Engineer: The target is a MIP18 family-like domain-containing protein from unclassified Candidatus Omnitrophota.

Target sequence: MEPERTLEEKIWDALRLCYDYEIPVNIVELGLIYGFKIEELPGGWKSVEVRMTFTSPMCPMGDLIKKDVERRVATVPGVKQVSVVIAFDPPWDPTRMTEAAKLQLGLL

Starting minibinder: PLSAAERIARINAAFDELHAAYLDAVRYELVENPPEDDDEFDRLKAMFIALGQRIWRRRREMIAEVLRQQ

Backbone model:
């Protein structure tokens, strides 16, 4: 039996279920997640703010990806509110991808 | 006869067109007219991700074959 995962680990797991369609790799492996903040709400609930970017400023799938992040993180037990902040500073570049993602895409 | 670079440029041009059409389909089916059922929506998303991965893999395979012929 593995140890009980923390709230933060569960949030990262949820984010790994979200994919980019232009580069079809999960958004964590792609390096799109800059971080997240967890805030307390009444009744022991949590509010999660995710800071993320896209592979380009003109991402046509941006709303689809953002909504998928909101939905997936909201499924984490204890999370009542999710917001997503899109940031382009720093800009995304391919060096942010994990080595595994680069190998999967043939970039190495 | 074409150089390897010219062959690769043609392969990339063809896959760029295929990828654009693929993304248009994703937009239509997942953004503009998404399924109402959550399970069907999730399945359709997974199908498009797998298709996108297959397109990327095929492009890489064709380019690798050209390079092996060098």

Analyst: Every structure and binding outcome here is computed by a model rather than measured.

Engineer: The first round makes V26L and I49V in the binder. V26, on helix 1, rests against target Y21 and M61; I49, on helix 2, against target Y19 and Y21. Is this variant worth pursuing?

Analyst: No, it is predicted to bind far worse. Both replacements keep their partners, but binder L30 and F48 lose target Y21. The fit around that ring may be sensitive to small changes in shape.

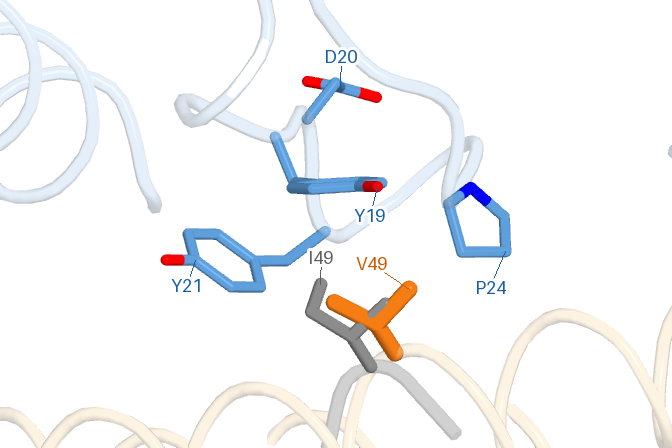
Binder I49V beside target Y19, D20, Y21 and P24, with the old side chain gray, the new one orange and target residues blue. Throughout, dashed lines are the polar contacts of just the one model drawn; the text follows the consensus of the predictions, so the two can differ.

Engineer: Next come L30M and I55L. Binder L30 touches target Y21 and L64, while I55 has no lasting contact. Claim: the variant and the running best bind about equally. True or false?

Analyst: False; predicted binding improves, and this becomes the running best. M30 keeps only target L64, and L55 stays off the target. However, binder F41 gains target R71, and binder K45 hydrogen-bonds to target L17's backbone and packs against D68. Flexible methionine may let helix 2 settle, though L55 could contribute.

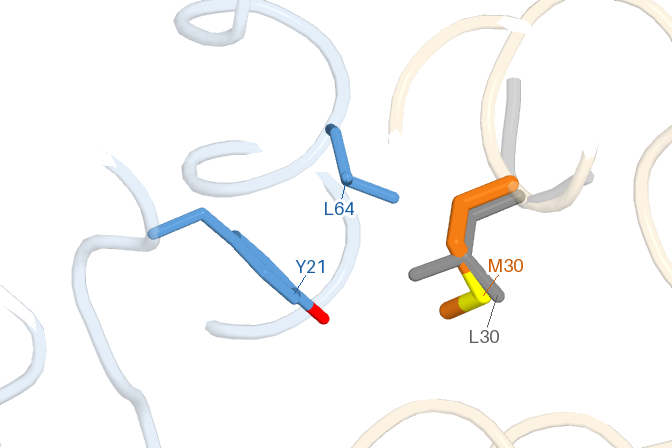
Binder L30M beside target Y21 and L64.

Engineer: Binder R27 grazes target P60 and M61, and binder F41 lies against target L64 and R71. How do R27H and F41Y change affinity?

Analyst: They lower it in the prediction. H27 packs against target M61, but Y41 loses L64. Binder K45 loses its backbone bond, and F48 and W56 lose target Y21 and I23, respectively. Tyrosine's hydroxyl may suit the leucine's surroundings poorly.

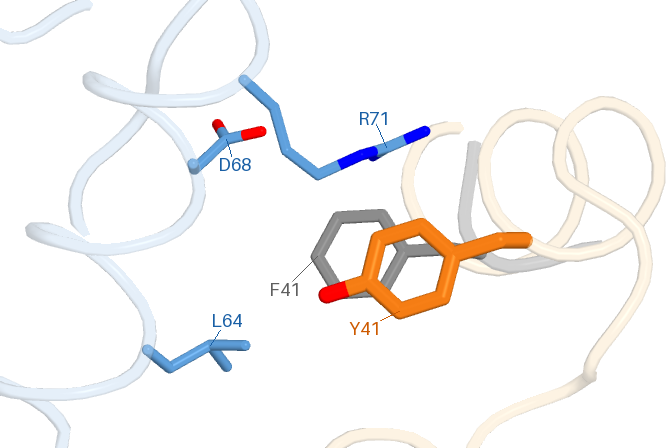
Binder F41Y beside target L64, D68 and R71.

Engineer: Should I prioritize R27M, D38E and K45F? Besides R27's light contact, binder D38 forms a salt bridge with target R71, and binder K45 bridges to target D68 and bonds to L17's backbone.

Analyst: No, expected binding falls sharply. The model cannot place this binder reliably, so its contacts are unknown. Phenylalanine can make neither of lysine's polar interactions, which is one plausible cause.

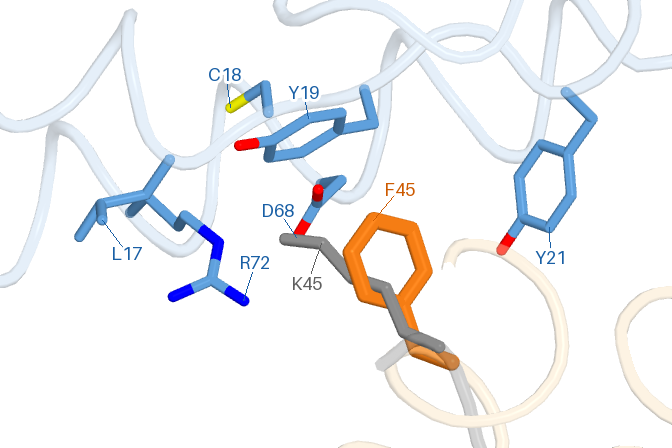
Binder K45F beside target L17, C18, Y19, Y21, D68 and R72.

Engineer: Is L23M with F41Y worth pursuing? Binder L23, on helix 1, touches target Y21, E22 and M61, while F41 covers target L64 and R71.

Analyst: No, modelled binding is much weaker. M23 loses target E22, and Y41 again loses L64. Both ends of the patch seem to loosen, so neither substitution takes the blame alone.

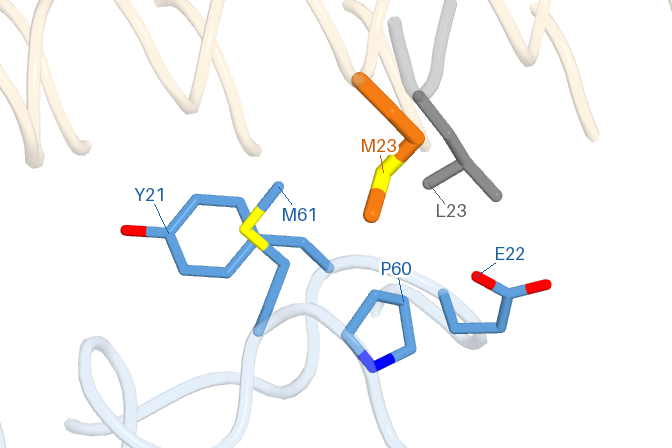
Binder L23M beside target Y21, E22, P60 and M61.

Engineer: Take M30V, D38L and W56I. Binder M30 touches target L64, D38 pairs with target R71, and W56 covers target I23, P24 and L105. Is it true that binding stays about equal?

Analyst: False; it is predicted to weaken. V30 keeps target L64, but L38 has no salt bridge and I56 loses target I23. Binder K45 trades its backbone bond for target Y21, and F41 loses both partners. Less reach and a missing charge probably both matter.

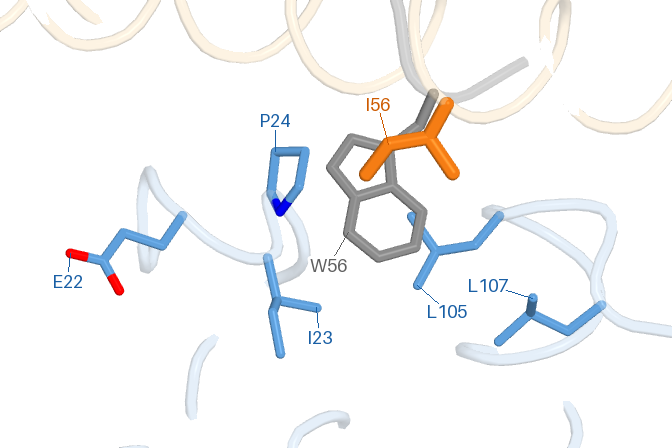
Binder W56I beside target E22, I23, P24, L105 and L107.

Engineer: Binder V31 and F41 both touch target L64, with F41 also against R71. How do V31I and F41Y affect affinity?

Analyst: The model has it falling. I31 keeps target L64, while Y41 leaves it and lies against K67 and R71. Binder K45 loses its backbone bond. Y41 has missed L64 with each companion substitution, making it a suspect, although it never appears alone.

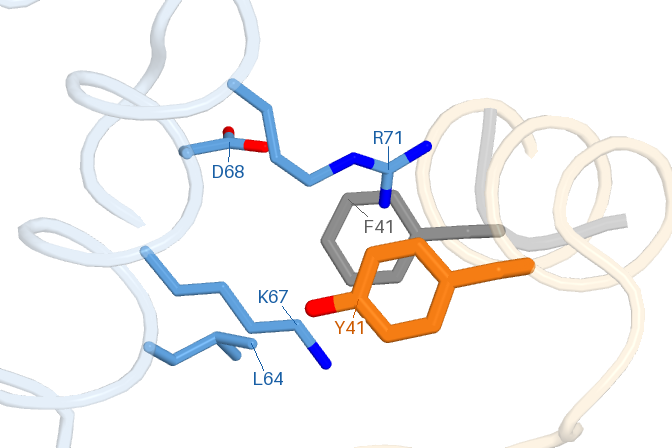
Binder F41Y beside target L64, K67, D68 and R71.

Engineer: Should I prioritize D38N with I49E? Binder D38 pairs with target R71, and I49 now nestles against target Y19, Y21 and P24.

Analyst: No, predicted binding drops steeply. Neutral N38 loses the salt bridge. E49 gains a backbone hydrogen bond with target Y19 but abandons Y21 and P24, and binder Q53 loses its bond to P24. A charge probably sits badly among these rings.

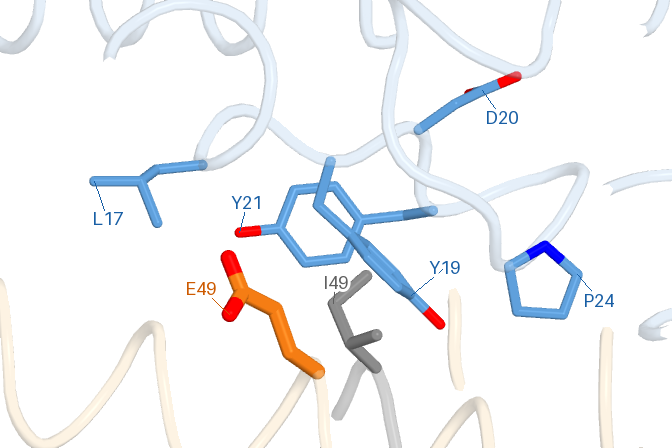
Binder I49E beside target L17, Y19, D20, Y21 and P24.

Engineer: Is F41I with I49T worth pursuing? These replace the binder's ring against target L64 and R71, and its isoleucine against target Y19, Y21 and P24.

Analyst: No, it is expected to bind far worse. I41 keeps only target R71, and T49 only Y19. Threonine branches like isoleucine but is shorter and polar, so it likely cannot fill the same hydrophobic space.

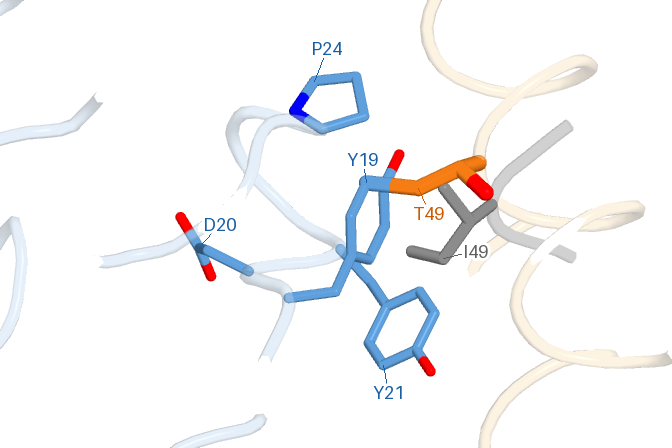
Binder I49T beside target Y19, D20, Y21 and P24.

Engineer: Consider D38T and K45R. Binder D38 bridges to target R71; K45 engages target L17 and D68, close to the positive R71 and R72. True or false: binding is about equal?

Analyst: False; computed binding is far weaker. R45 keeps the backbone bond and salt bridge but no longer packs against target D68. T38 makes no lasting contact, and binder D42 loses its bridge to target R72, though M30 regains Y21. The target's arginines are probably left poorly compensated.

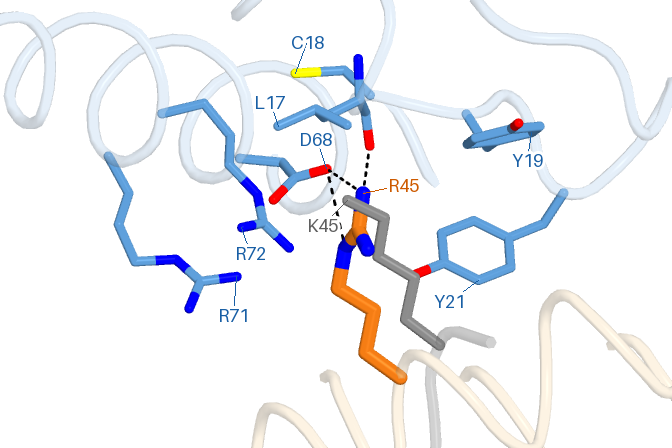
Binder K45R beside target L17, C18, Y19, Y21, D68, R71 and R72.

Engineer: Binder G52 just brushes target P24, while Q53 packs against that proline and hydrogen-bonds to its backbone. What do G52Y and Q53M do to affinity?

Analyst: They greatly lower it in the model, and no trustworthy complex emerges. Tyrosine may crowd the space glycine leaves for the target loop, and methionine cannot replace glutamine's hydrogen bond.

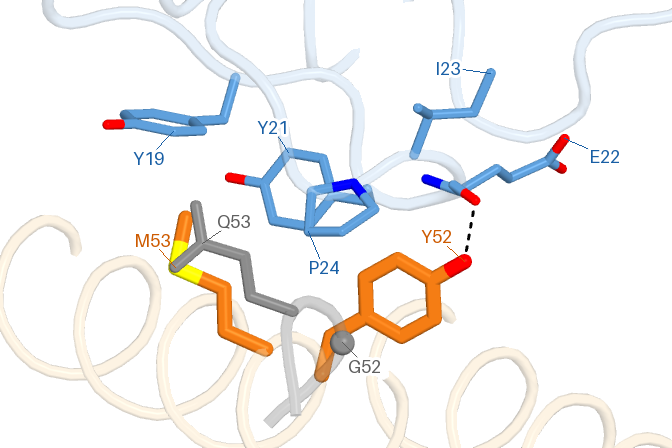
Binder Q53M and G52Y beside target Y19, Y21, E22, I23 and P24.

Engineer: Should I prioritize E17R, D37S and W56Y? Binder E17, on helix 1, and D37, in the loop, have no stable target contacts. W56 covers target I23, P24 and L105.

Analyst: Yes, predicted binding rises, making this the running best. Y56 gives up target I23, keeps P24 and L105, and hydrogen-bonds to E22's backbone. Binder M30 regains target Y21. A ring with a hydroxyl seems well suited to this loop, though binder R17 and S37, still off the target, could help indirectly.

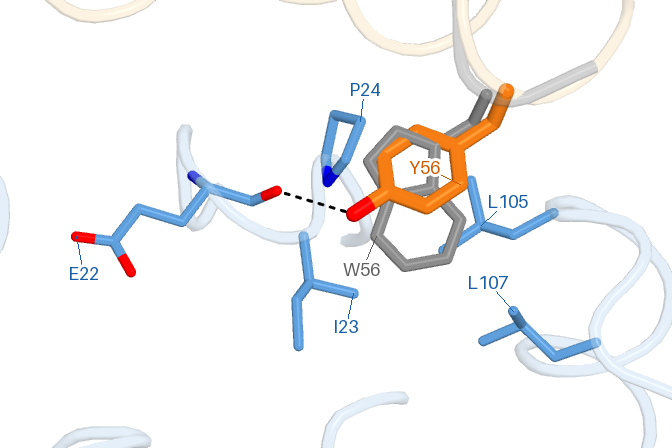
Binder W56Y beside target E22, I23, P24, L105 and L107.

Engineer: Is M30L with V31P worth pursuing? Near the end of helix 1, binder M30 touches target Y21 and L64, and V31 touches L64.

Analyst: No, the prediction is far weaker binding. L30 retains both partners, but P31 scarcely reaches target L64. Proline lacks the backbone hydrogen a helix needs and may distort this turn. Returning to leucine could also undo some earlier gain.

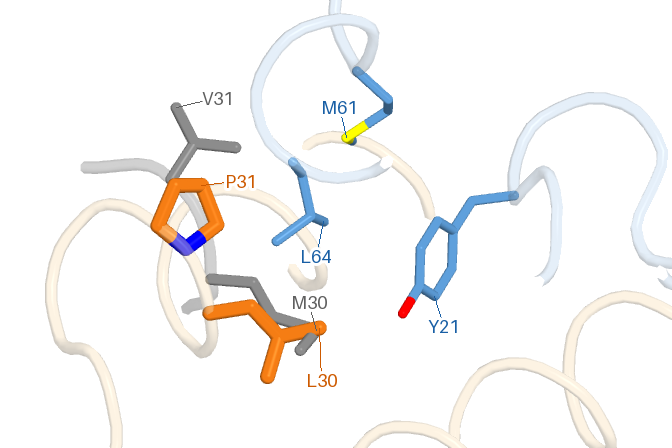
Binder M30L and V31P beside target Y21, M61 and L64.

Engineer: Now V26M and D42W. Binder V26 sits against target Y21 and M61, and D42 bridges to target R71 and R72. Claim: binding is about equal. True or false?

Analyst: False; modelled binding is much worse. W42 packs against target D68 and R71 but loses the salt bridges. M26 keeps its partners, yet binder L23, M30 and D38 lose packing on target Y21, L64 and R71, respectively. Extra bulk may push the neighbors away.

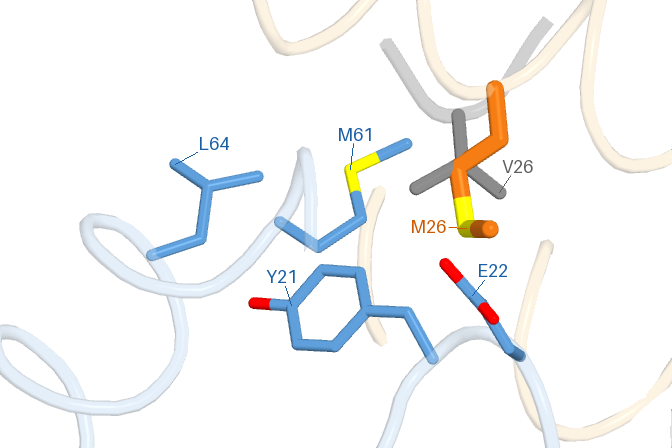
Binder V26M beside target Y21, E22, M61 and L64.

Engineer: How do L23D, V26A and F41W change affinity? Binder L23 and V26 share target Y21 and M61, L23 also touches E22, and F41 now meets target L64 and D68.

Analyst: They are predicted to lower it greatly. W41 adds target K67, R71 and a hydrogen bond to D68. But D23 keeps only target M61, A26 hardly reaches anything, and binder H19 and Y22 lose their bonds to the target loop. Stripping helix 1's hydrophobic face likely outweighs anything tryptophan offers.

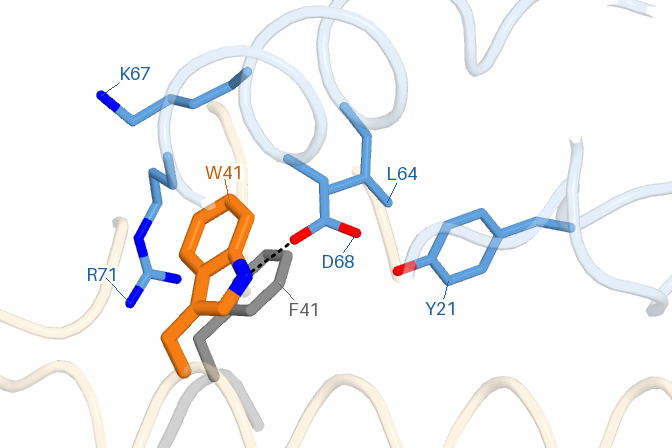
Binder F41W beside target Y21, L64, K67, D68 and R71.

Engineer: Should I prioritize A14E with F41H? Binder A14, on helix 1, has no persistent target contact, and F41 rests on target L64 and D68.

Analyst: Yes, expected binding improves, and this is the new running best. E14 stays off the target, and H41 only skims target Y21, L64, D68 and R71. Binder M30 loses target Y21, and binder D42 comes near the like-charged D68. These contacts don't explain the gain, and either substitution could be responsible.

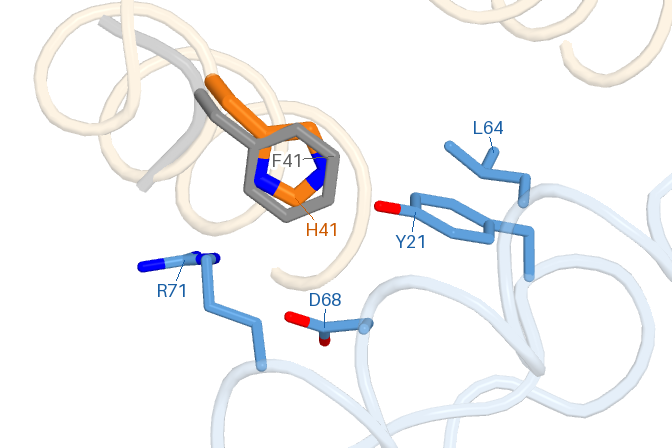
Binder F41H beside target Y21, L64, D68 and R71.

Engineer: Is a variant with L23M, R27F and D42G worth pursuing? Binder L23 touches target E22 and M61, R27 grazes M61, and D42 pairs with target R71 and R72.

Analyst: No, it binds worse in the model. M23 keeps its partners and F27 packs against target P60 and M61. But G42 makes no lasting contact, and binder D38 also lets go of target R71. The added packing apparently cannot repay the lost salt bridges.

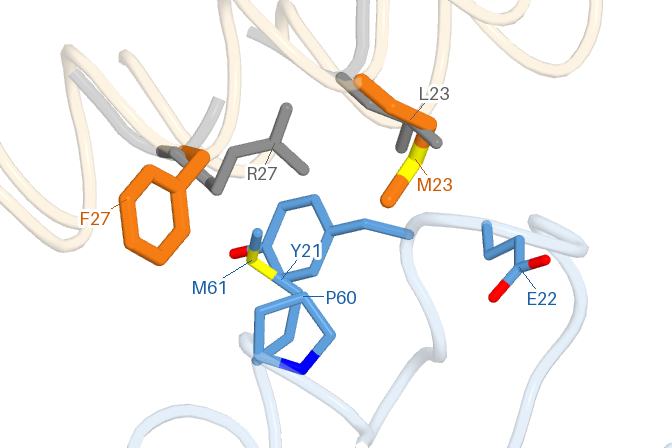
Binder L23M and R27F beside target Y21, E22, P60 and M61.

Engineer: Take H41D and R60L. Binder H41 has those light contacts, while R60, on helix 2, bonds to the backbone of target L103 and Q104 and touches G106. Equal binding, true or false?

Analyst: False; predicted binding is far weaker. D41 bridges to target R71 but sits near the negative D68. L60 packs against target G106 and L107 without arginine's hydrogen bonds, although binder R57 picks up target Q104. Repulsion and lost backbone anchoring are both plausible causes.

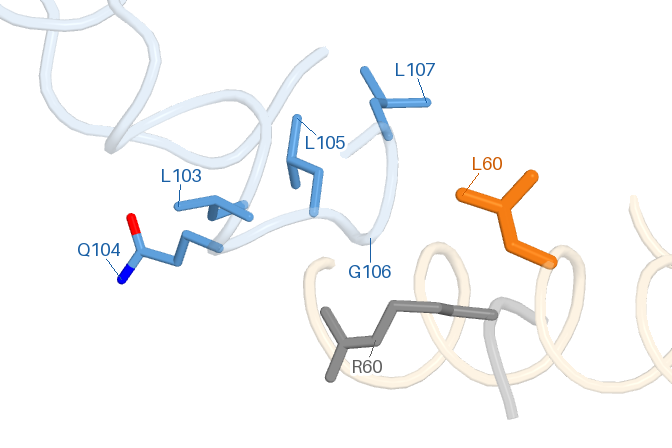
Binder R60L beside target L103, Q104, L105, G106 and L107.

Engineer: Binder L23 lies against target E22 and M61, and Q53 bonds to target P24's backbone. How do L23F and Q53I change affinity?

Analyst: Predicted affinity falls a long way, and the binder's placement is too uncertain to read contacts. Isoleucine, like methionine earlier, cannot make Q53's hydrogen bond, though the bulky F23 may also interfere.

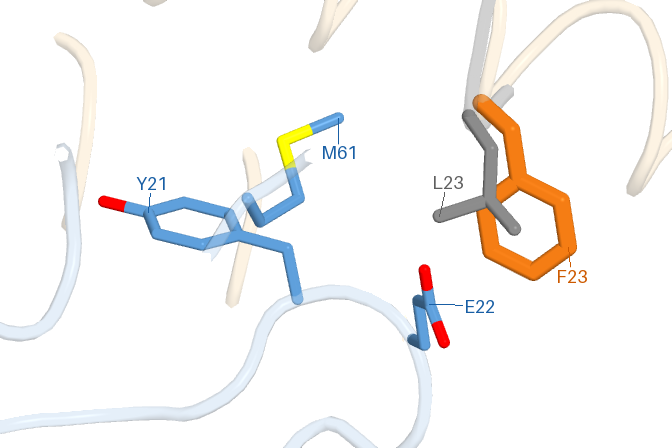
Binder L23F beside target Y21, E22 and M61.

Engineer: Which design comes out best overall?

Analyst: The one carrying A14E, E17R, L30M, D37S, F41H, I55L and W56Y. It is predicted to bind far better than the start, with a confidently modelled interface.

Final sequence: PLSAAERIARINAEFDRLHAAYLDAVRYEMVENPPESDDEHDRLKAMFIALGQRLYRRRREMIAEVLRQQ

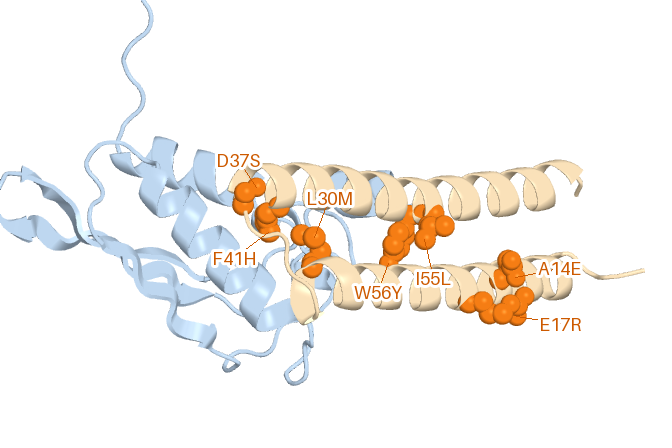
The whole final complex, with the target pale blue, the binder pale orange and side chains that differ from the start as orange spheres.

Engineer: What does this target want from a binder?

Analyst: The predictions favor a closely fitted hydrophobic center around target Y21, M61 and L64, supplied by binder L23, V26, M30, V31, F48 and I49. Around it, they favor hydrogen bonds to the target's backbone: binder H19 and Y56 to E22, Y22 to Y21, K45 to L17, Q53 to P24, and R60 to L103 and Q104. Acidic binder residues at 38 and 42 complement the target's R71 and R72, while binder K45 pairs with D68. At binder position 41, histidine or phenylalanine appears in the better designs.

The predictions disfavor removing those charges or hydrogen bonds, shrinking or polarizing binder position 49, resizing 26, adding bulk at 52, and putting proline at 31 or tyrosine at 41. Since substitutions always come in groups, each preference is an inference.